The target was a HAD-IB family hydrolase from the Bacillota, though the sequence used may cover only one domain of it. HAD-family enzymes commonly act on phosphate-bearing molecules.

Target sequence: MKLAIYDFDGTIFEKETLPFIVKYWGANGYSKVRLVKFYALVFKLVASYKLKLDPSMDKEHFRARAAKLFMILFEGMTKKEIAQFFGDCTNEIVNHFNQDVIKSIKEKKNQGFHTVICSGANTLLLNEVGKHLAIDTIIGTELAFLDDQTYDFDAPLIIVTGTNKPKALLQTFQNIEIDWKNSYAYGDSYYDHDILNLTGNPVAVNPDEKLRKIALEKGWPIL

The site lay mainly on target helices, from Leu18 to Lys50 and from Lys59 to Phe70, with loop residues such as Asp9, Glu16 and Asp188 at one edge. Nonpolar and aromatic side chains (Leu18, Phe38, Phe43, Phe70) sat among lysines (Lys23, Lys32, Lys50). Every structure and binding effect described here was computed; none was measured.

The binder was a 63-residue minibinder with two helices joined by a short loop.

Starting binder sequence: MFDDEDEEEQLDRLYFMFVLFYRSFERDDEEADKELERFLRDDPDRVRSDFAKLFAILRRRRR

In its modelled complex, binder helix 1 set Phe18, Phe21 and Tyr22 against the target's nonpolar surface, while binder Arg23 paired with target Glu16. Binder helix 2 added Phe51, Leu54, Phe55 and Leu58. At each step, mutations were made in the best design so far, the parent sequence, and were carried forward only if predicted binding improved.

The first step made F18Y, in the middle of binder helix 1. Engineered into the parent sequence, the mutation was predicted to loosen binding to the target greatly, and the parent stayed. Phe18 had touched target Leu18, Pro19, Val22, Phe38, Tyr39 and Phe70. With Tyr18 the model settled on no reliable placement, so there were no new contacts to compare. Tyrosine's added hydroxyl was probably a poor fit for such nonpolar surroundings.

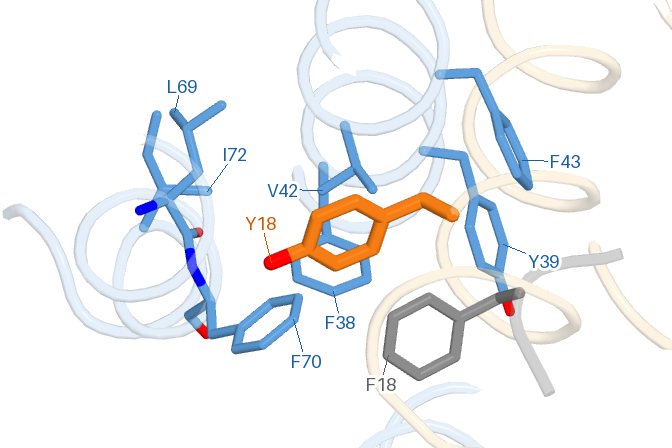
The F18Y mutation, with the old binder side chain in gray, the new one in orange and target residues, including Phe38, Tyr39 and Phe70, in blue. In every panel, a dashed line is a polar contact in that particular model; only those that persist from model to model count as bonds in the text.

The next step combined L14V, F18L and E26R, all on binder helix 1. With these applied to the binder, predicted binding went down, and the parent was kept. Val14 kept target Tyr39 but lost Phe43; Leu18 lost only target Leu18; Arg26 reached target Ile159 and Thr161. Elsewhere, binder Glu7 lost its salt bridge with target Lys32. Smaller nonpolar side chains may have filled the site less well, but the three effects could not be separated.

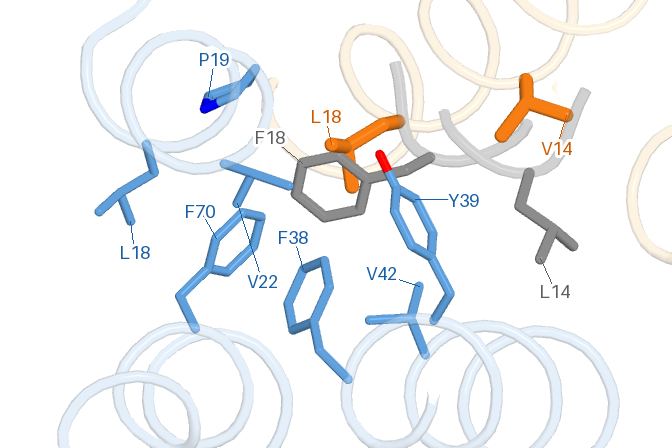
The L14V and F18L mutations beside target Pro19, Val22, Tyr39 and Phe70.

Y22R, on binder helix 1, was then joined by E37D and L58Y on helix 2. Binding to the target under this trio was predicted to be impaired, so the parent did not change. Tyr22 had touched target Glu16, Leu18, Pro19 and Phe70; Arg22 formed a salt bridge with Glu16 but lost Phe70. Asp37 gained a salt bridge with target Lys50, and Tyr58 kept contact with Lys32, Val33 and Val36. Losing an aromatic side chain at position 22 may have outweighed the added charge pairing, though the combination leaves this open.

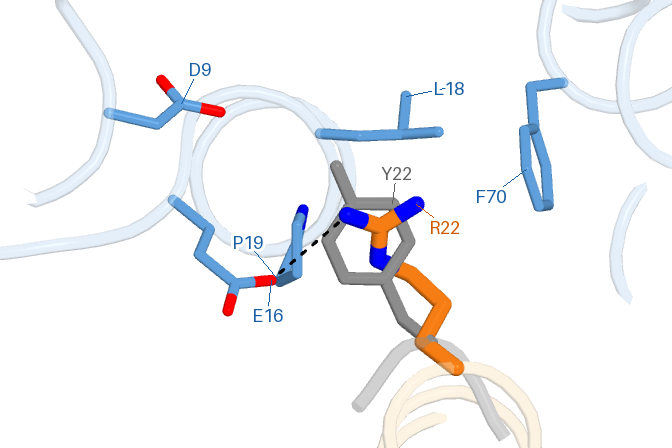
The Y22R mutation near target Glu16, Leu18, Pro19 and Phe70.

D6R changed a residue near the start of binder helix 1. Engineered into the parent sequence, it was predicted to preserve binding to the target, and with no gain it was not carried forward. Neither Asp6 nor Arg6 held a lasting contact with the target, which fits the small effect of even a reversed charge.

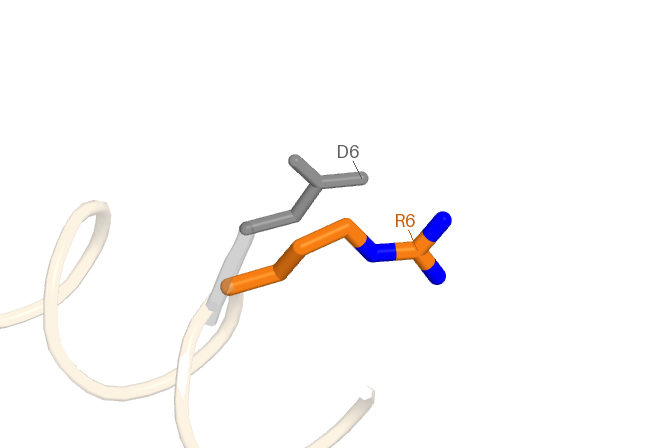
The D6R mutation, with no target residue close enough to be drawn.

Another step joined F18A and F21V on binder helix 1 with F51I on helix 2. With all three applied, predicted binding stayed about flat, and the parent remained. Ala18 kept only target Phe38 and Tyr39, Val21 kept only Val42, and Ile51 kept Ala40 and Phe43. Binder Leu11 gained Tyr39, and Met17 gained Val42. So much lost contact with so little predicted change suggests that costs and gains offset one another, but the trio cannot show which was which.

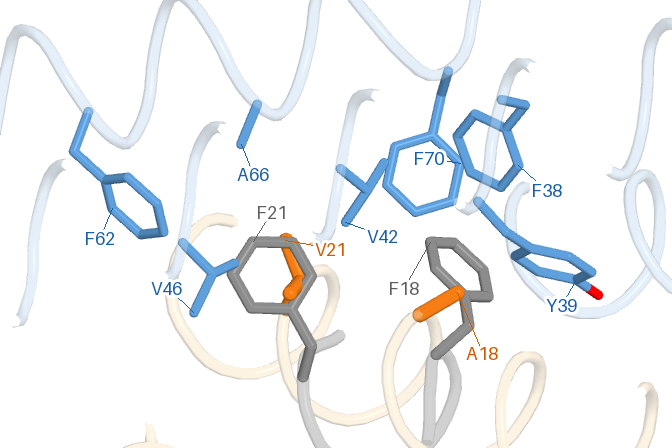
The F18A and F21V mutations facing target Phe38, Tyr39, Val42 and Phe70.

M17K on binder helix 1 was tested with L36V and E37K on helix 2. Binding to the target under these mutations was predicted to be greatly impaired, and the parent stood. Met17 had touched target Phe43, while Leu36 and Glu37 had made only marginal contact with Val46 and Lys50. The new complex had no dependable pose. Both added lysines brought positive charge, one toward a nonpolar area and one toward target Lys50, a plausible but unseparated cause.

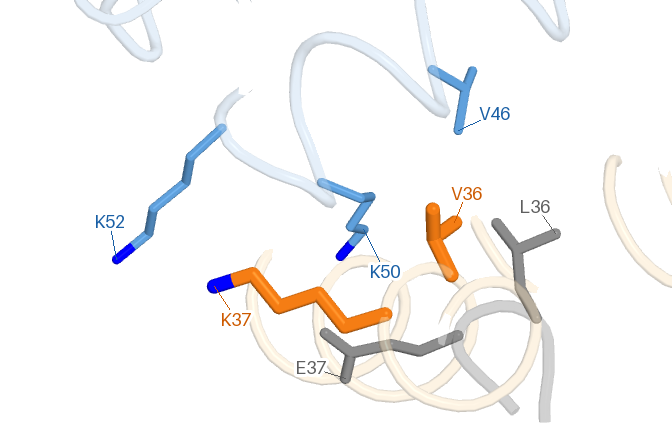
The L36V and E37K mutations near target Val46, Lys50 and Lys52.

L54K altered binder helix 2 alone. Engineered into the parent sequence, it was predicted to loosen binding to the target, so it was dropped. Leu54 had rested against target Val36; Lys54 held no lasting contact, and neighboring binder Phe51 lost Tyr39, Ala40 and Phe43. A charged side chain was probably a poor partner for nonpolar Val36.

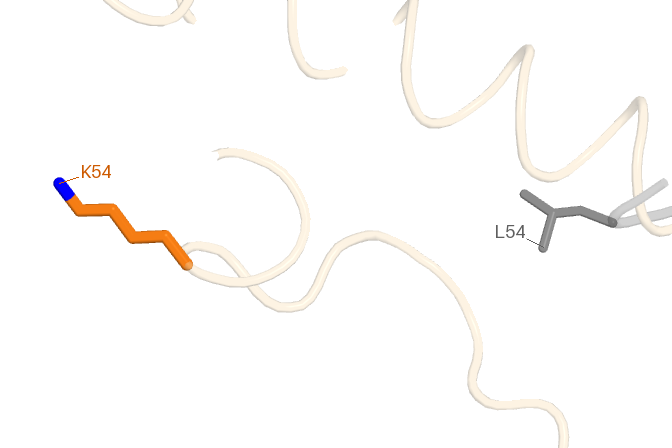
The L54K mutation on binder helix 2, with no target residue close enough to be drawn.

The following step combined F21E on binder helix 1, D28T in the loop and F55V on helix 2. With these applied, predicted binding fell sharply, and the parent was retained. Phe21 had touched target Val42, Val46, Phe62 and Phe70; Asp28 had hydrogen-bonded to Tyr191; Phe55 had met Val36 and Ala40. No trustworthy pose emerged for the variant. Negative charge among the nonpolar neighbors of position 21 was a likely problem, though not an isolated one.

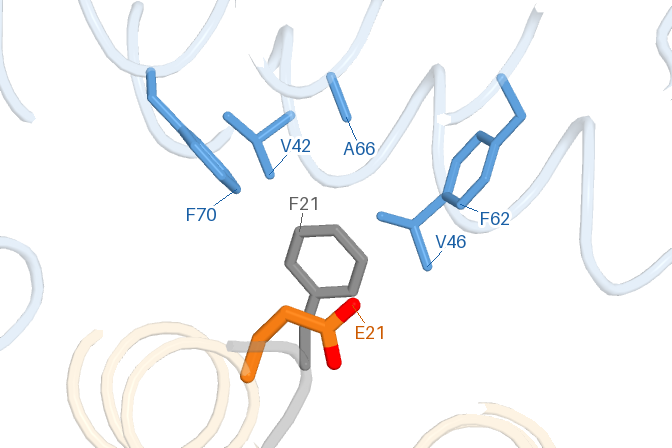
The F21E mutation facing target Val42, Val46, Phe62 and Phe70.

F51I was next tested alone on binder helix 2. Binding to the target under F51I was predicted to be improved, and the variant became the new parent sequence. Phe51 had touched target Val36, Tyr39, Ala40 and Phe43, whereas Ile51 kept only Ala40. The contacts do not explain the gain.

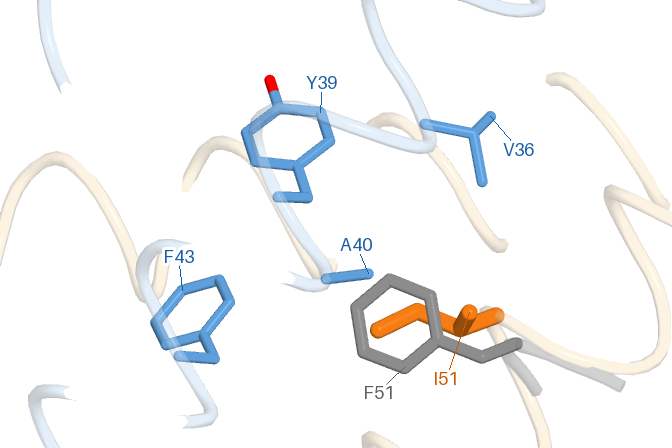
The F51I mutation beside target Val36, Tyr39, Ala40 and Phe43.

P44A, also on binder helix 2, was added to that parent. Engineered in, it was predicted to tighten binding to the target, and it was carried forward. Pro44 had made no lasting contact; Ala44 touched target Phe43, as did binder Arg48. Alanine suits a helix better than proline does, which may have helped.

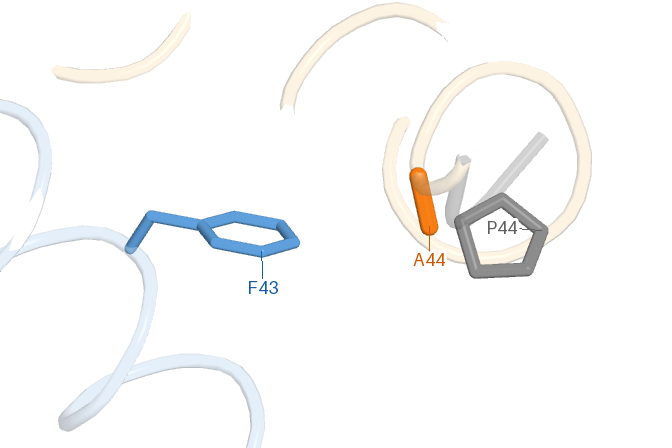
The P44A mutation near target Phe43.

L14G, Y15K and M17Q were then made together on binder helix 1. With all three applied, predicted binding went down steeply, and the parent was unchanged. Leu14 had touched target Tyr39, and Met17 had touched Phe43. Tyr15 had met Pro19, Val22 and Lys23, and its side chain had hydrogen-bonded to the backbone of Pro19. The variant gave no credible pose. Replacing three sizeable, largely nonpolar side chains with a bare glycine and two polar ones probably weakened this face, but no single change can be blamed.

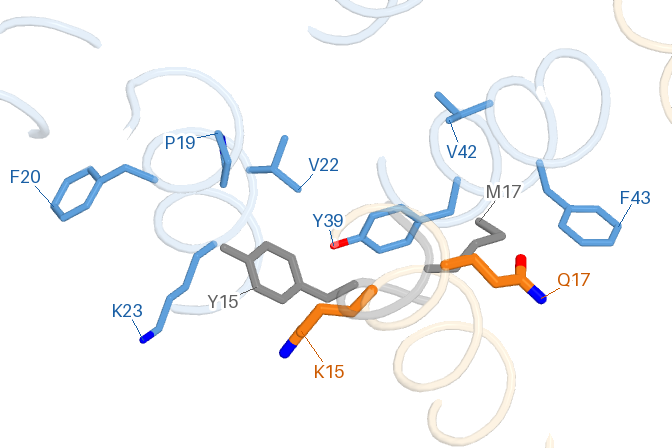
The Y15K and M17Q mutations near target Pro19, Val22, Lys23 and Phe43.

E8K, F21V and E26M came next, all on binder helix 1. Binding to the target under this trio was predicted to be improved, and it became the parent. Position 8 had no lasting contact before or after. Val21 kept target Val42, Val46 and Phe62 but lost Ala66 and Phe70. Met26 kept Phe70 and added Arg63, Ala66 and Ala67. Swapping a charged side chain for a nonpolar one at position 26 may have helped, but the trio does not prove it.

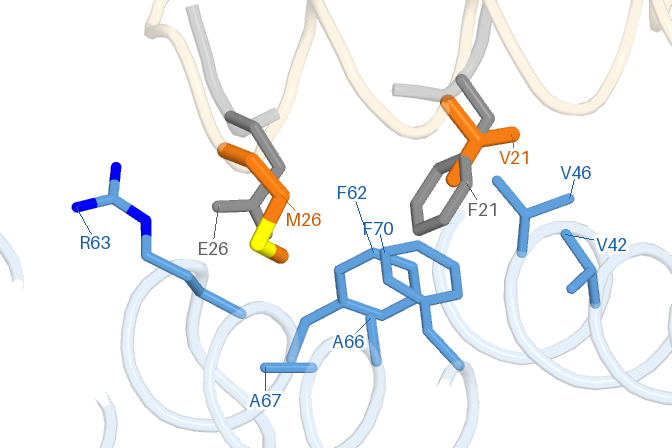
The F21V and E26M mutations near target Val42, Phe62, Ala66 and Phe70.

V19T changed a residue at the margin of the interface on binder helix 1. Engineered into the parent sequence, it was predicted to preserve binding to the target, and it was not kept. Val19 had only grazed target Pro19, and Thr19 held no lasting contact. With so little contact to lose, a small effect was unsurprising.

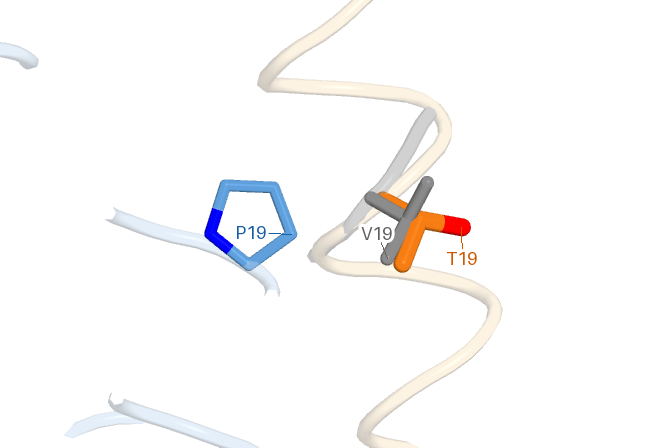
The V19T mutation beside target Pro19.

L54V returned to position 54 on binder helix 2. With it applied, predicted binding went down, and the parent remained. Val54 still touched target Val36, but binder Leu58 lost its own contact with Val36. Valine's smaller size may have left this area less well filled.

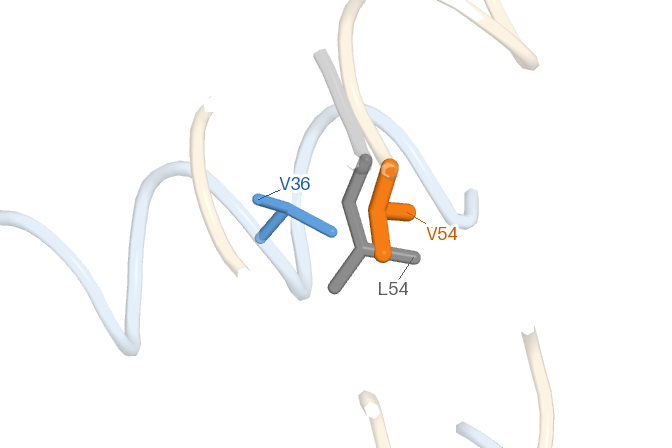
The L54V mutation beside target Val36.

F18I returned to the middle of binder helix 1. Binding to the target under F18I was predicted to be impaired, so the mutation was set aside. Ile18 lost target Leu18 but gained Val42, while binder Val21 lost Val46 and Phe62. Ile18 is nonpolar but not aromatic, so the loss may reflect a preference for phenylalanine's flat ring.

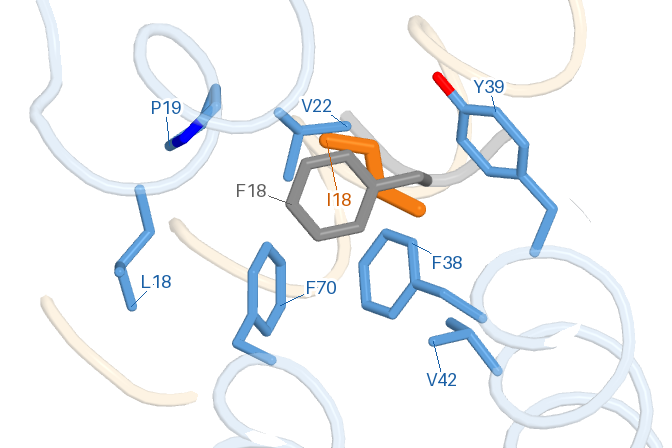
The F18I mutation among target Leu18, Val22, Phe38 and Phe70.

The best design overall was therefore the parent carrying E8K, F21V, E26M, P44A and F51I, with predicted binding far better than the start and a confidently modelled interface.

Final binder sequence: MFDDEDEKEQLDRLYFMFVLVYRSFMRDDEEADKELERFLRDDADRVRSDIAKLFAILRRRRR

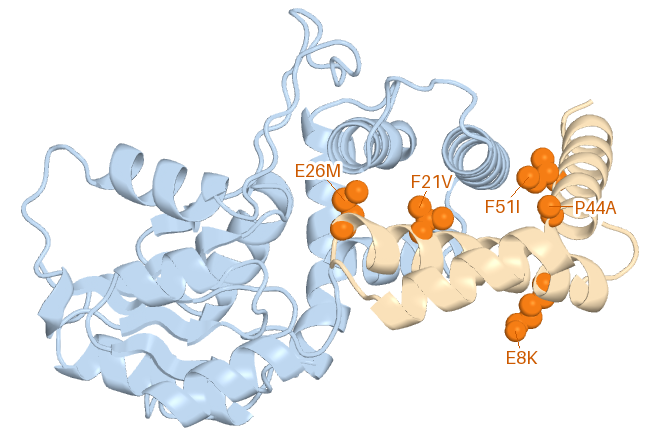
The whole final complex, with the target in pale blue, the binder in pale orange and the changed side chains as orange spheres.

The predictions favor a binder that sets a nonpolar face against this target and places charge at its edges. Position 18 is the clearest anchor: phenylalanine was preferred over tyrosine and isoleucine when each was tested alone, while alanine was tried only in a mixed set that came out even. Position 54 favors leucine over both lysine and the smaller valine. Size is not always an advantage, since isoleucine was preferred to phenylalanine at 51, and valine at 21 belonged to an improving trio. Alanine is favored over proline at 44, and methionine at 26 looks promising, though it was never isolated. Around the rim, the final model pairs binder Arg23 with target Glu16, and binder Asp33 and Glu37 with target Lys50. Lysine or glutamine at 17, lysine at 15 and glutamate at 21 are best avoided for now, although each was tested only in company. Positions 6 and 19 appear tolerant of the changes tried.